# Minibinder edits against a Negativibacillus ATPase

The binder covered a largely acidic surface of a T2SS/T4P/T4SS family ATPase from Negativibacillus, where glutamates from helices and loops surrounded a loop bearing a tyrosine. The starting design was a helical minibinder of 64 residues that met this surface with its first and third helices.

Target sequence: MKTYPRLESLAEMLSPVISEKLLQQIPQKMLETVQEVRIQEGREISLVFPDRIVLLSKVTGRNGAAPVSHQQLEETFAALCEYSVHTYLPQIQNGFITTPEGHRVGIGGTAVIKDGKVSSFHKITSLNIRLAREETKLPEILKQDVFGDGLCSVLIAGAPSSGKTTLLRALALWLAKYYRVTVVDERGEIMGHPSAEREGCLDVLTGFPKHIGILQAVRTLSPQVIICDELGDRQEVEQLLQALNCGVSVVASIHAQDEEQLSRKPQYQDLYRAAAFDKVVFLSGACCPGRVRKVICCKQDKGLVKD

Starting binder sequence: MTESQRRLQRYSFEYFLRRYVKYGGPAEEMRRVAAYAFKNARTPDEAGYMMRQVLREARRRAAQ

Backbone model:
């Protein structure tokens, strides 16, 4: 199996907390499978895998056991923001940033709240870095069974760390070869920092609240398909439904491990009643990120939700 | 300037230089950009922003 170490893309940014020598002590197999790096002030660093969390010292010995200092955390955060924290303020206010390589950085600490929303952080006490995959091939089942008869509306369902965001990115890049695609990427988690030149007709809206981004896409970009991540509130659902009424297909994700969890979510119930999606794709879970477990055709099944 | 500020400045410069060269930019150009940014920026964040804009252009070219 050929894979590239995902931590290598972060090595320079993590140098305040994980030296190059320390990084070299992590076995190659662990580098290929690690999903998160957890950095918390006053604690040693931990590595998150699909089935367990491992303290860095268990891999590297005593050299990995040092508690993370506040200064190290600040230096690491500055590096993750490319030493231009101001540029990342809109994302920081949402509690996450996305690095140029697509790594999602969850920010923990003491928030400053304005108008019921996080406006900034007074003190950052933790950074949880969810690693992007360097390359993810689009599963053939999606090309052949889901989109083989043309563009359609698809819901991607999966647990945390199951690869939903990575799959949305792969779909955006692939569909853009054939269709006009807009990605509504409020926090930049799907596309990261997209290059100025990509093959096909791909537009990315970053920094818009999702419901506004969907509306703006339909009004100004003439998309054939809108791609967005997890739907959280009624405004987002309503705007997706408006896009569907304008003949725009939708690819979206939702946090659900299986059919039973999905059927209980209010946002899914609204979308199901409106017949919003042609297909639902369930991912295998954190053990096999990006792997498709099941595809349901909403026309052929009696449905996931009985009302 | 404090030792912490000097360390952050050195980390910042090294980050941008390595990535600029990775994307095909001449090392001497990023050295000149960094010297300008550190002399003229009002804050470390502003200096980082200046270097980031130069890096973004190189990244854009490399993605073609």
């Amino acid at each position: 199996m050929k894979t590239y170490p995902r931590l290598e893309s972060l090595a320079e940014m993590l140098s305040p907390v994980i030296s190059e020598k320390l990084l070299q002590q992590i076995p190659q197999k662990m580098l290929e499978t690690v999903q998160e790096v957890r950095i918390q002030e006053g604690r040693e660093i931990s590595l998150v895998f699909p089935d367990r969390i491992v303290l860095l010292s268990k891999v590297t010995g005593r050299n990995g056991a040092a508690p993370v200092s506040h200064q190290q955390l600040e230096e690491t955060f500055a590096a993750l923001c490319e030493y231009s924290v101001h540029t990342y303020l809109p994302q920081i206010q949402n509690g996450f940033i996305t690095t140029p390589e697509g790594h999602r950085v969850g920010i923990g600490g003491t928030a400053v709240i304005k108008d019921g929303k996080v406006s900034s952080f007074h003190k950052i006490t933790s950074l949880n870095i969810r690693l992007a995959r360097e390359e993810t091939k689009l599963p053939e089942i999606l090309k052949q069974d889901v989109f083989g008869d043309g563009l359609c509306s698809v819901l991607i369902a999966g647990a945390p760390s199951s690869g939903k965001t990575t799959l949305l990115r792969a779909l955006a890049l692939w569909l853009a070869k054939y269709y006009r695609v807009t990605v509504v990427d409020e926090r930049g988690e799907i596309m990261g920092h997209p290059s100025a030149e990509r093959e096909g007709c791909l537009d990315v809206l970053t920094g818009f609240p999702k419901h506004i981004g969907i509306l703006q896409a339909v009004r100004t970009l003439s998309p054939q398909v809108i791609i967005c991540d997890e739907l959280g509130d009624r405004q987002e659902v309503e705007q997706l439904l408006q896009a569907l009424n304008c003949g725009v297909s939708v690819v979206a994700s939702i946090h659900a491990q299986d059919e039973e969890q999905l059927s209980r979510k209010p946002q899914y119930q609204d979308l199901y009643r409106a017949a919003a999606f042609d297909k639902v794709v369930f991912l295998s879970g954190a053990c096999c990120p990006g792997r498709v477990r099941k595809v349901i055709c909403c026309k052929q099944d009696k449905g996931l939700v009985k009302d | 300037m404090t030792e912490s500020q000097r360390r952050l400045q050195r980390y910042s410069f090294e980050y941008f230089l390595r990535r600029y060269v990775k994307y095909g930019g001449p090392a001497e150009e990023m050295r000149r950009v960094a010297a300008y940014a550190f002399k003229n920026a009002r804050t470390p964040d502003e200096a980082g922003y200046m270097m980031r804009q130069v890096l973004r252009e190189a990244r854009r070219r490399a993605a073609q």

All structures and binding outcomes were computed from models, and none was measured. Each trial edited the best design so far, called the template, and was compared with it.

## Trial 1: R to H at position 7

Binder R7, in helix 1, formed a salt bridge with target E75. The prediction for histidine here was poorer binding. The variant could not be placed reliably on the target. Histidine is shorter than arginine and mostly uncharged, so it probably could not sustain the ion pair.

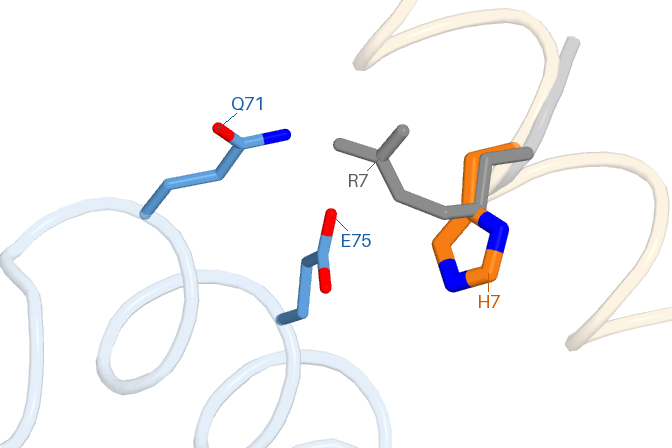
R to H at position 7 near target Q71 and E75, with the old side chain gray, the new one orange and target residues blue. These views use one predicted model apiece and draw its polar contacts as dashes; the discussion ignores those that don't recur across predictions.

## Trial 2: L to W at position 8 and S to T at position 12

Binder L8 and S12, a turn apart in helix 1, both rested against target Y83. Weaker binding was computed for the pair. No dependable pose emerged. Both replacements added bulk and may have crowded the tyrosine, although their effects could not be separated.

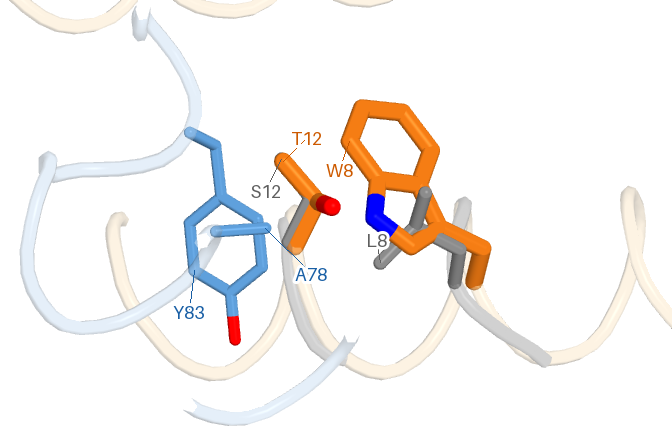
L to W at position 8 and S to T at position 12, with target A78 and Y83.

## Trial 3: S to K at position 4 and R to H at position 7

In helix 1, binder S4 hydrogen-bonded to target Q71, while R7 paired with target E75. Predicted affinity stood below that of the template. The binding geometry was uncertain. The histidine had already been unfavorable alone, so the lysine's contribution remained unknown.

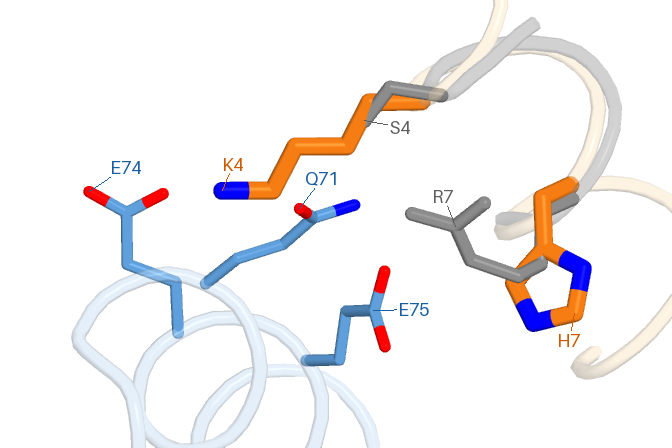
S to K at position 4 and R to H at position 7, with target Q71, E74 and E75.

## Trial 4: S to V at position 12 and Y to T at position 49

Binder S12 lay against target Y83, and binder Y49, in helix 3, grazed target Y83, S84 and T87. Given both edits, the model expected diminished binding. It offered no trustworthy placement. Valine, like the earlier threonine, branches near the backbone and may have suited helical position 12 poorly, but neither was tried alone.

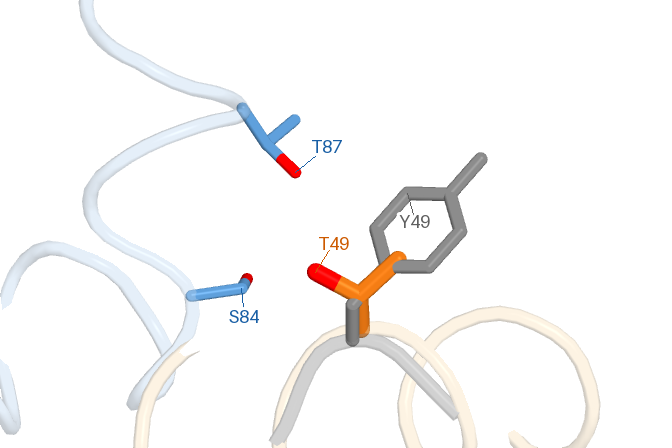
Y to T at position 49, with target S84 and T87.

## Trial 5: Y to I at position 49

Binder Y49, with its light contacts to target Y83, S84 and T87, was next edited alone. Isoleucine was expected to leave affinity about intact. It brushed target S84 and T87, suggesting that this marginal contact did not require an aromatic ring. The starting design remained the template.

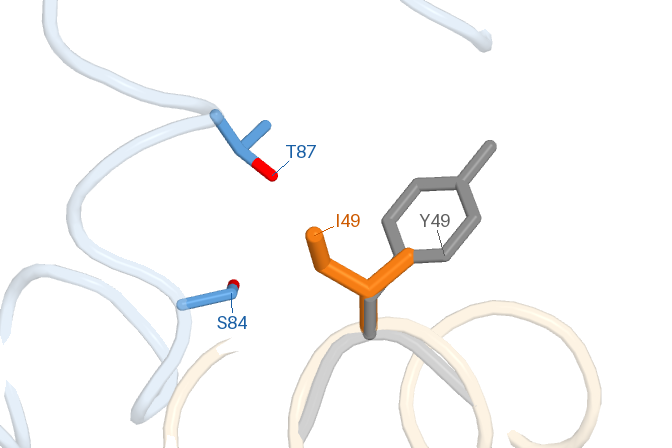
Y to I at position 49, with target S84 and T87.

## Trial 6: F to M at position 16 and R to F at position 52

Binder F16, in helix 1, contacted target Y83; binder R52, in helix 3, lay against target E82 and formed a salt bridge with it. The predicted result was poorer binding. The new contacts could not be assigned. Losing the ring at position 16 or introducing a rigid one at position 52 could have been responsible.

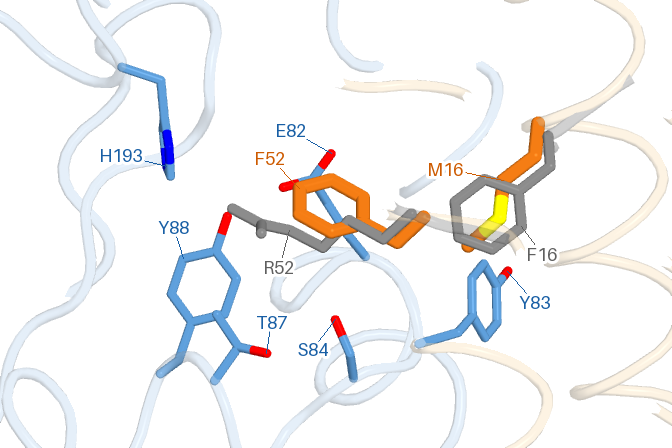
F to M at position 16 and R to F at position 52, with target residues including E82, Y83 and T87.

## Trial 7: R to N at position 56

Binder R56, in helix 3, had no persistent contact with the target. Much tighter binding was computed with asparagine, and this variant became the template. N56 also lacked a steady partner, but binder R7 gained a hydrogen bond to target Q71, and binder R18 a salt bridge with target E20. The local contacts did not explain the gain, which may have reflected a shift in how the binder sat.

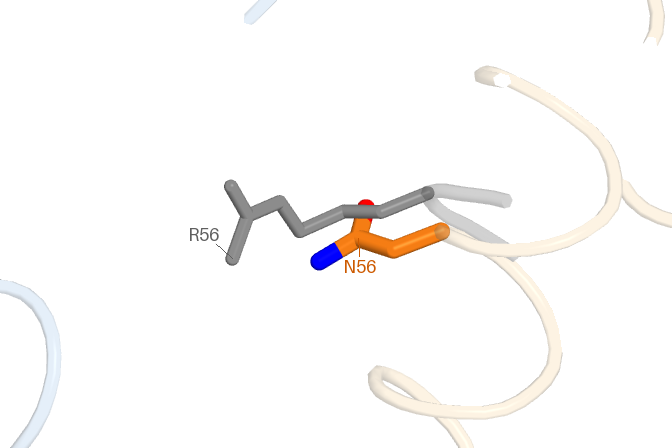
R to N at position 56, with no target residue close enough to be drawn.

## Trial 8: F to Y at position 13

Binder F13, in helix 1, had no consistent partner on the target. Modelled affinity after the edit stood roughly level with that of the template, which was retained. Y13 likewise made no lasting contact, so its added hydroxyl apparently offered the interface little.

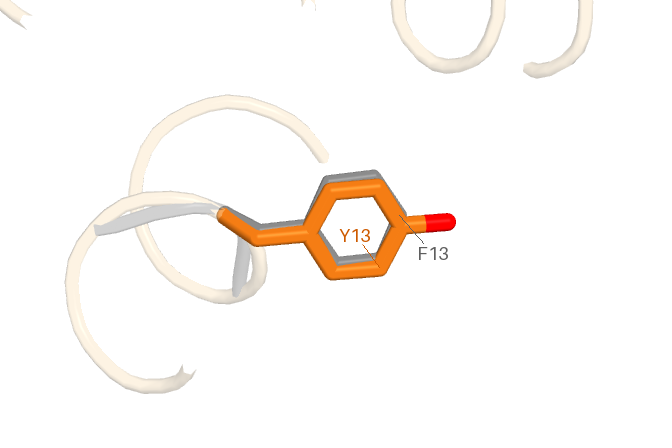
F to Y at position 13, with no target residue close enough to be drawn.

## Trial 9: F to I at position 16

Binder F16 was one of several helix 1 residues gathered around target Y83. With isoleucine there, the model expected greatly diminished binding. No reliable complex was obtained. This single edit suggested that the flat phenyl ring fitted the tyrosine in a way that a shorter, branched hydrophobic side chain could not.

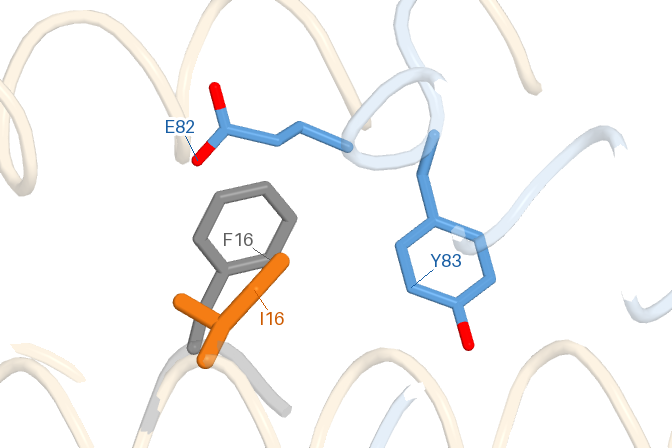
F to I at position 16, with target E82 and Y83.

## Trial 10: R to E at position 18

Binder R18, in helix 1, leaned on target E12 and formed a salt bridge with target E20. The charge reversal was expected to lower affinity sharply. The variant's position on the target was unresolved. A carboxylate facing these glutamates would probably have been repelled.

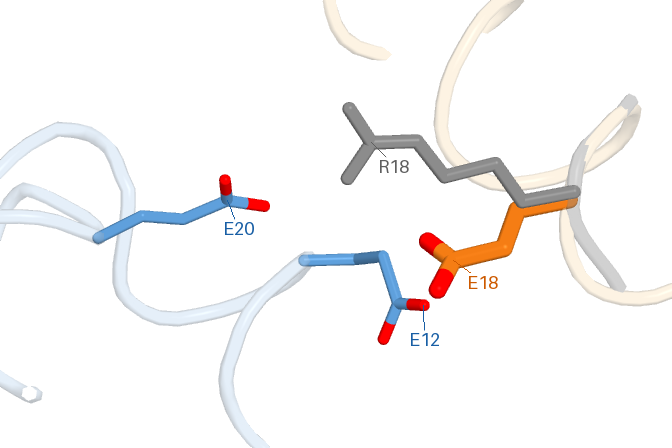
R to E at position 18, with target E12 and E20.

## Trial 11: L to F at position 8 and P to L at position 44

Binder L8 sat against target Y83, which binder P44, in helix 3, only skimmed. The prediction was improved binding, and both edits entered the template. F8 kept the close contact and L44 the faint one, while the salt bridge from binder R18 to target E20 disappeared. Phenylalanine may have offered the tyrosine a broader surface, or leucine may have steadied helix 3; the trial did not distinguish them.

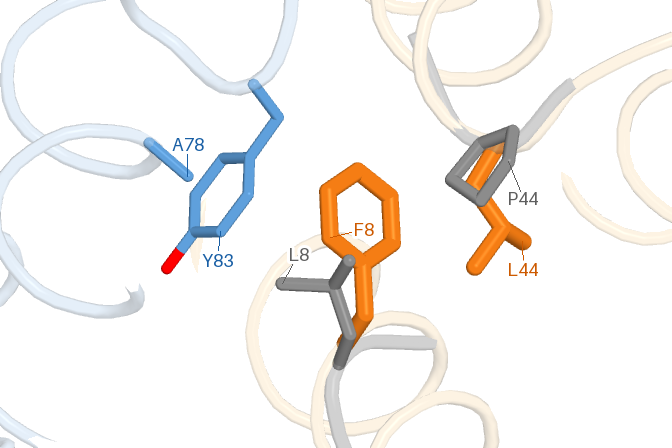
L to F at position 8 and P to L at position 44, with target A78 and Y83.

## Trial 12: N to R at position 56

In this template, binder N56 made glancing contact with target Q144 and G148. Weaker binding was computed when arginine was restored, so N56 stayed. R56 formed a salt bridge with target D149, but binder Y15 lost both its hydrogen bond and its packing with target E82. The new ion pair may have drawn the binder away from more useful contacts, consistent with the earlier preference for asparagine.

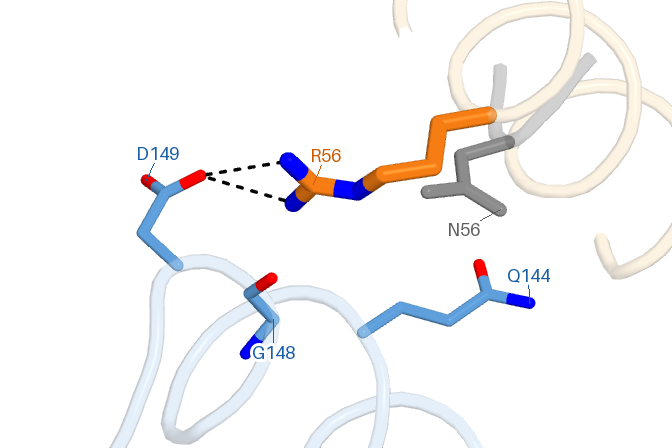
N to R at position 56, with target Q144, G148 and D149.

## Trial 13: F to E at position 8 and Q to L at position 53

Binder F8 pressed against target Y83, and binder Q53, in helix 3, hydrogen-bonded to target D149. Predicted affinity fell far below that of the template. No credible arrangement was found. Glutamate replaced a hydrophobic ring with negative charge near target E75, and leucine's side chain could not hydrogen-bond; either or both may have caused the loss.

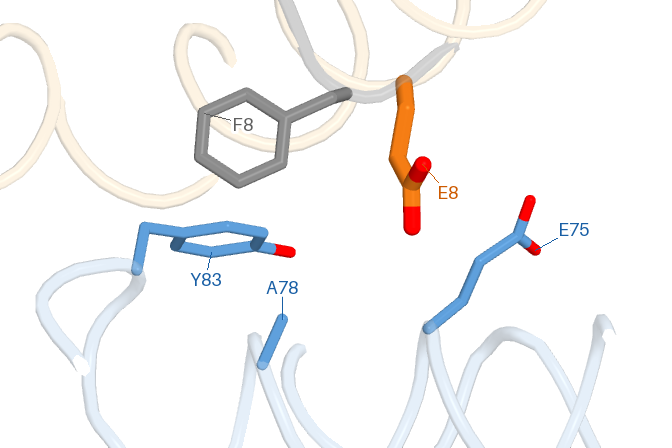
F to E at position 8, with target E75, A78 and Y83.

## Trial 14: R to L at position 52

Binder R52 met target E82 through packing and a salt bridge, and hydrogen-bonded to the backbone of target G148. Given leucine, the model expected improved binding, and the edit was kept. L52 nestled against target E82 and T87, while binder D45 lost its packing and a hydrogen bond with target H86. A compact nonpolar contact apparently outweighed the lost polar ones, perhaps because binder R59 still paired with target E82.

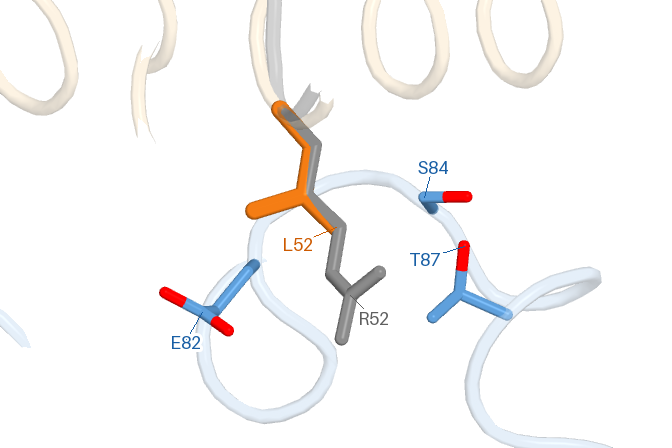
R to L at position 52, with target E82, S84 and T87.

## The resulting design

The best design carried L to F at position 8, P to L at position 44, R to L at position 52 and R to N at position 56. Its predicted binding was far better than that of the start, and its interface was modelled with confidence.

Final binder sequence: MTESQRRFQRYSFEYFLRRYVKYGGPAEEMRRVAAYAFKNARTLDEAGYMMLQVLNEARRRAAQ

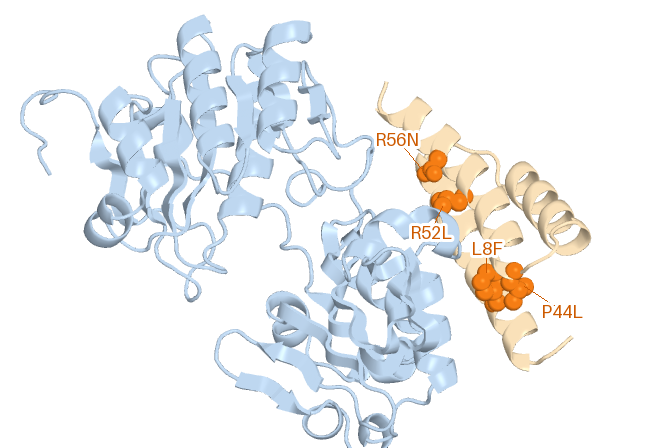
The whole final complex, with the target pale blue, the binder pale orange and side chains that differ from the start as orange spheres.

## What the predictions favored

The predictions favored a mostly aromatic cluster around target Y83, formed by binder F8, Y11, S12, Y15 and F16. Phenylalanine at position 16 had the most direct support. The preferences for phenylalanine at position 8 and a small serine at position 12 rested on paired edits.

Around this cluster, binder arginines matched target glutamates: R7 with E75, R18 with E12, R19 with E12 and E101, and R59 with E82. Binder Y15 also hydrogen-bonded to target E82, and binder D45 to the backbone of target V85 and H86. Binder positions 11, 15, 19, 45 and 59 were never varied, so their roles were inferred from contacts alone. In helix 3, leucine was preferred at position 52 and asparagine at position 56, while position 49 tolerated isoleucine.

The predictions argued against histidine at position 7, isoleucine at position 16 and negative charge at position 18, and less certainly against tryptophan or glutamate at position 8. They also argued against placing arginine beside every acidic target residue: at binder positions 52 and 56, a neutral side chain was favored even where arginine could form a salt bridge.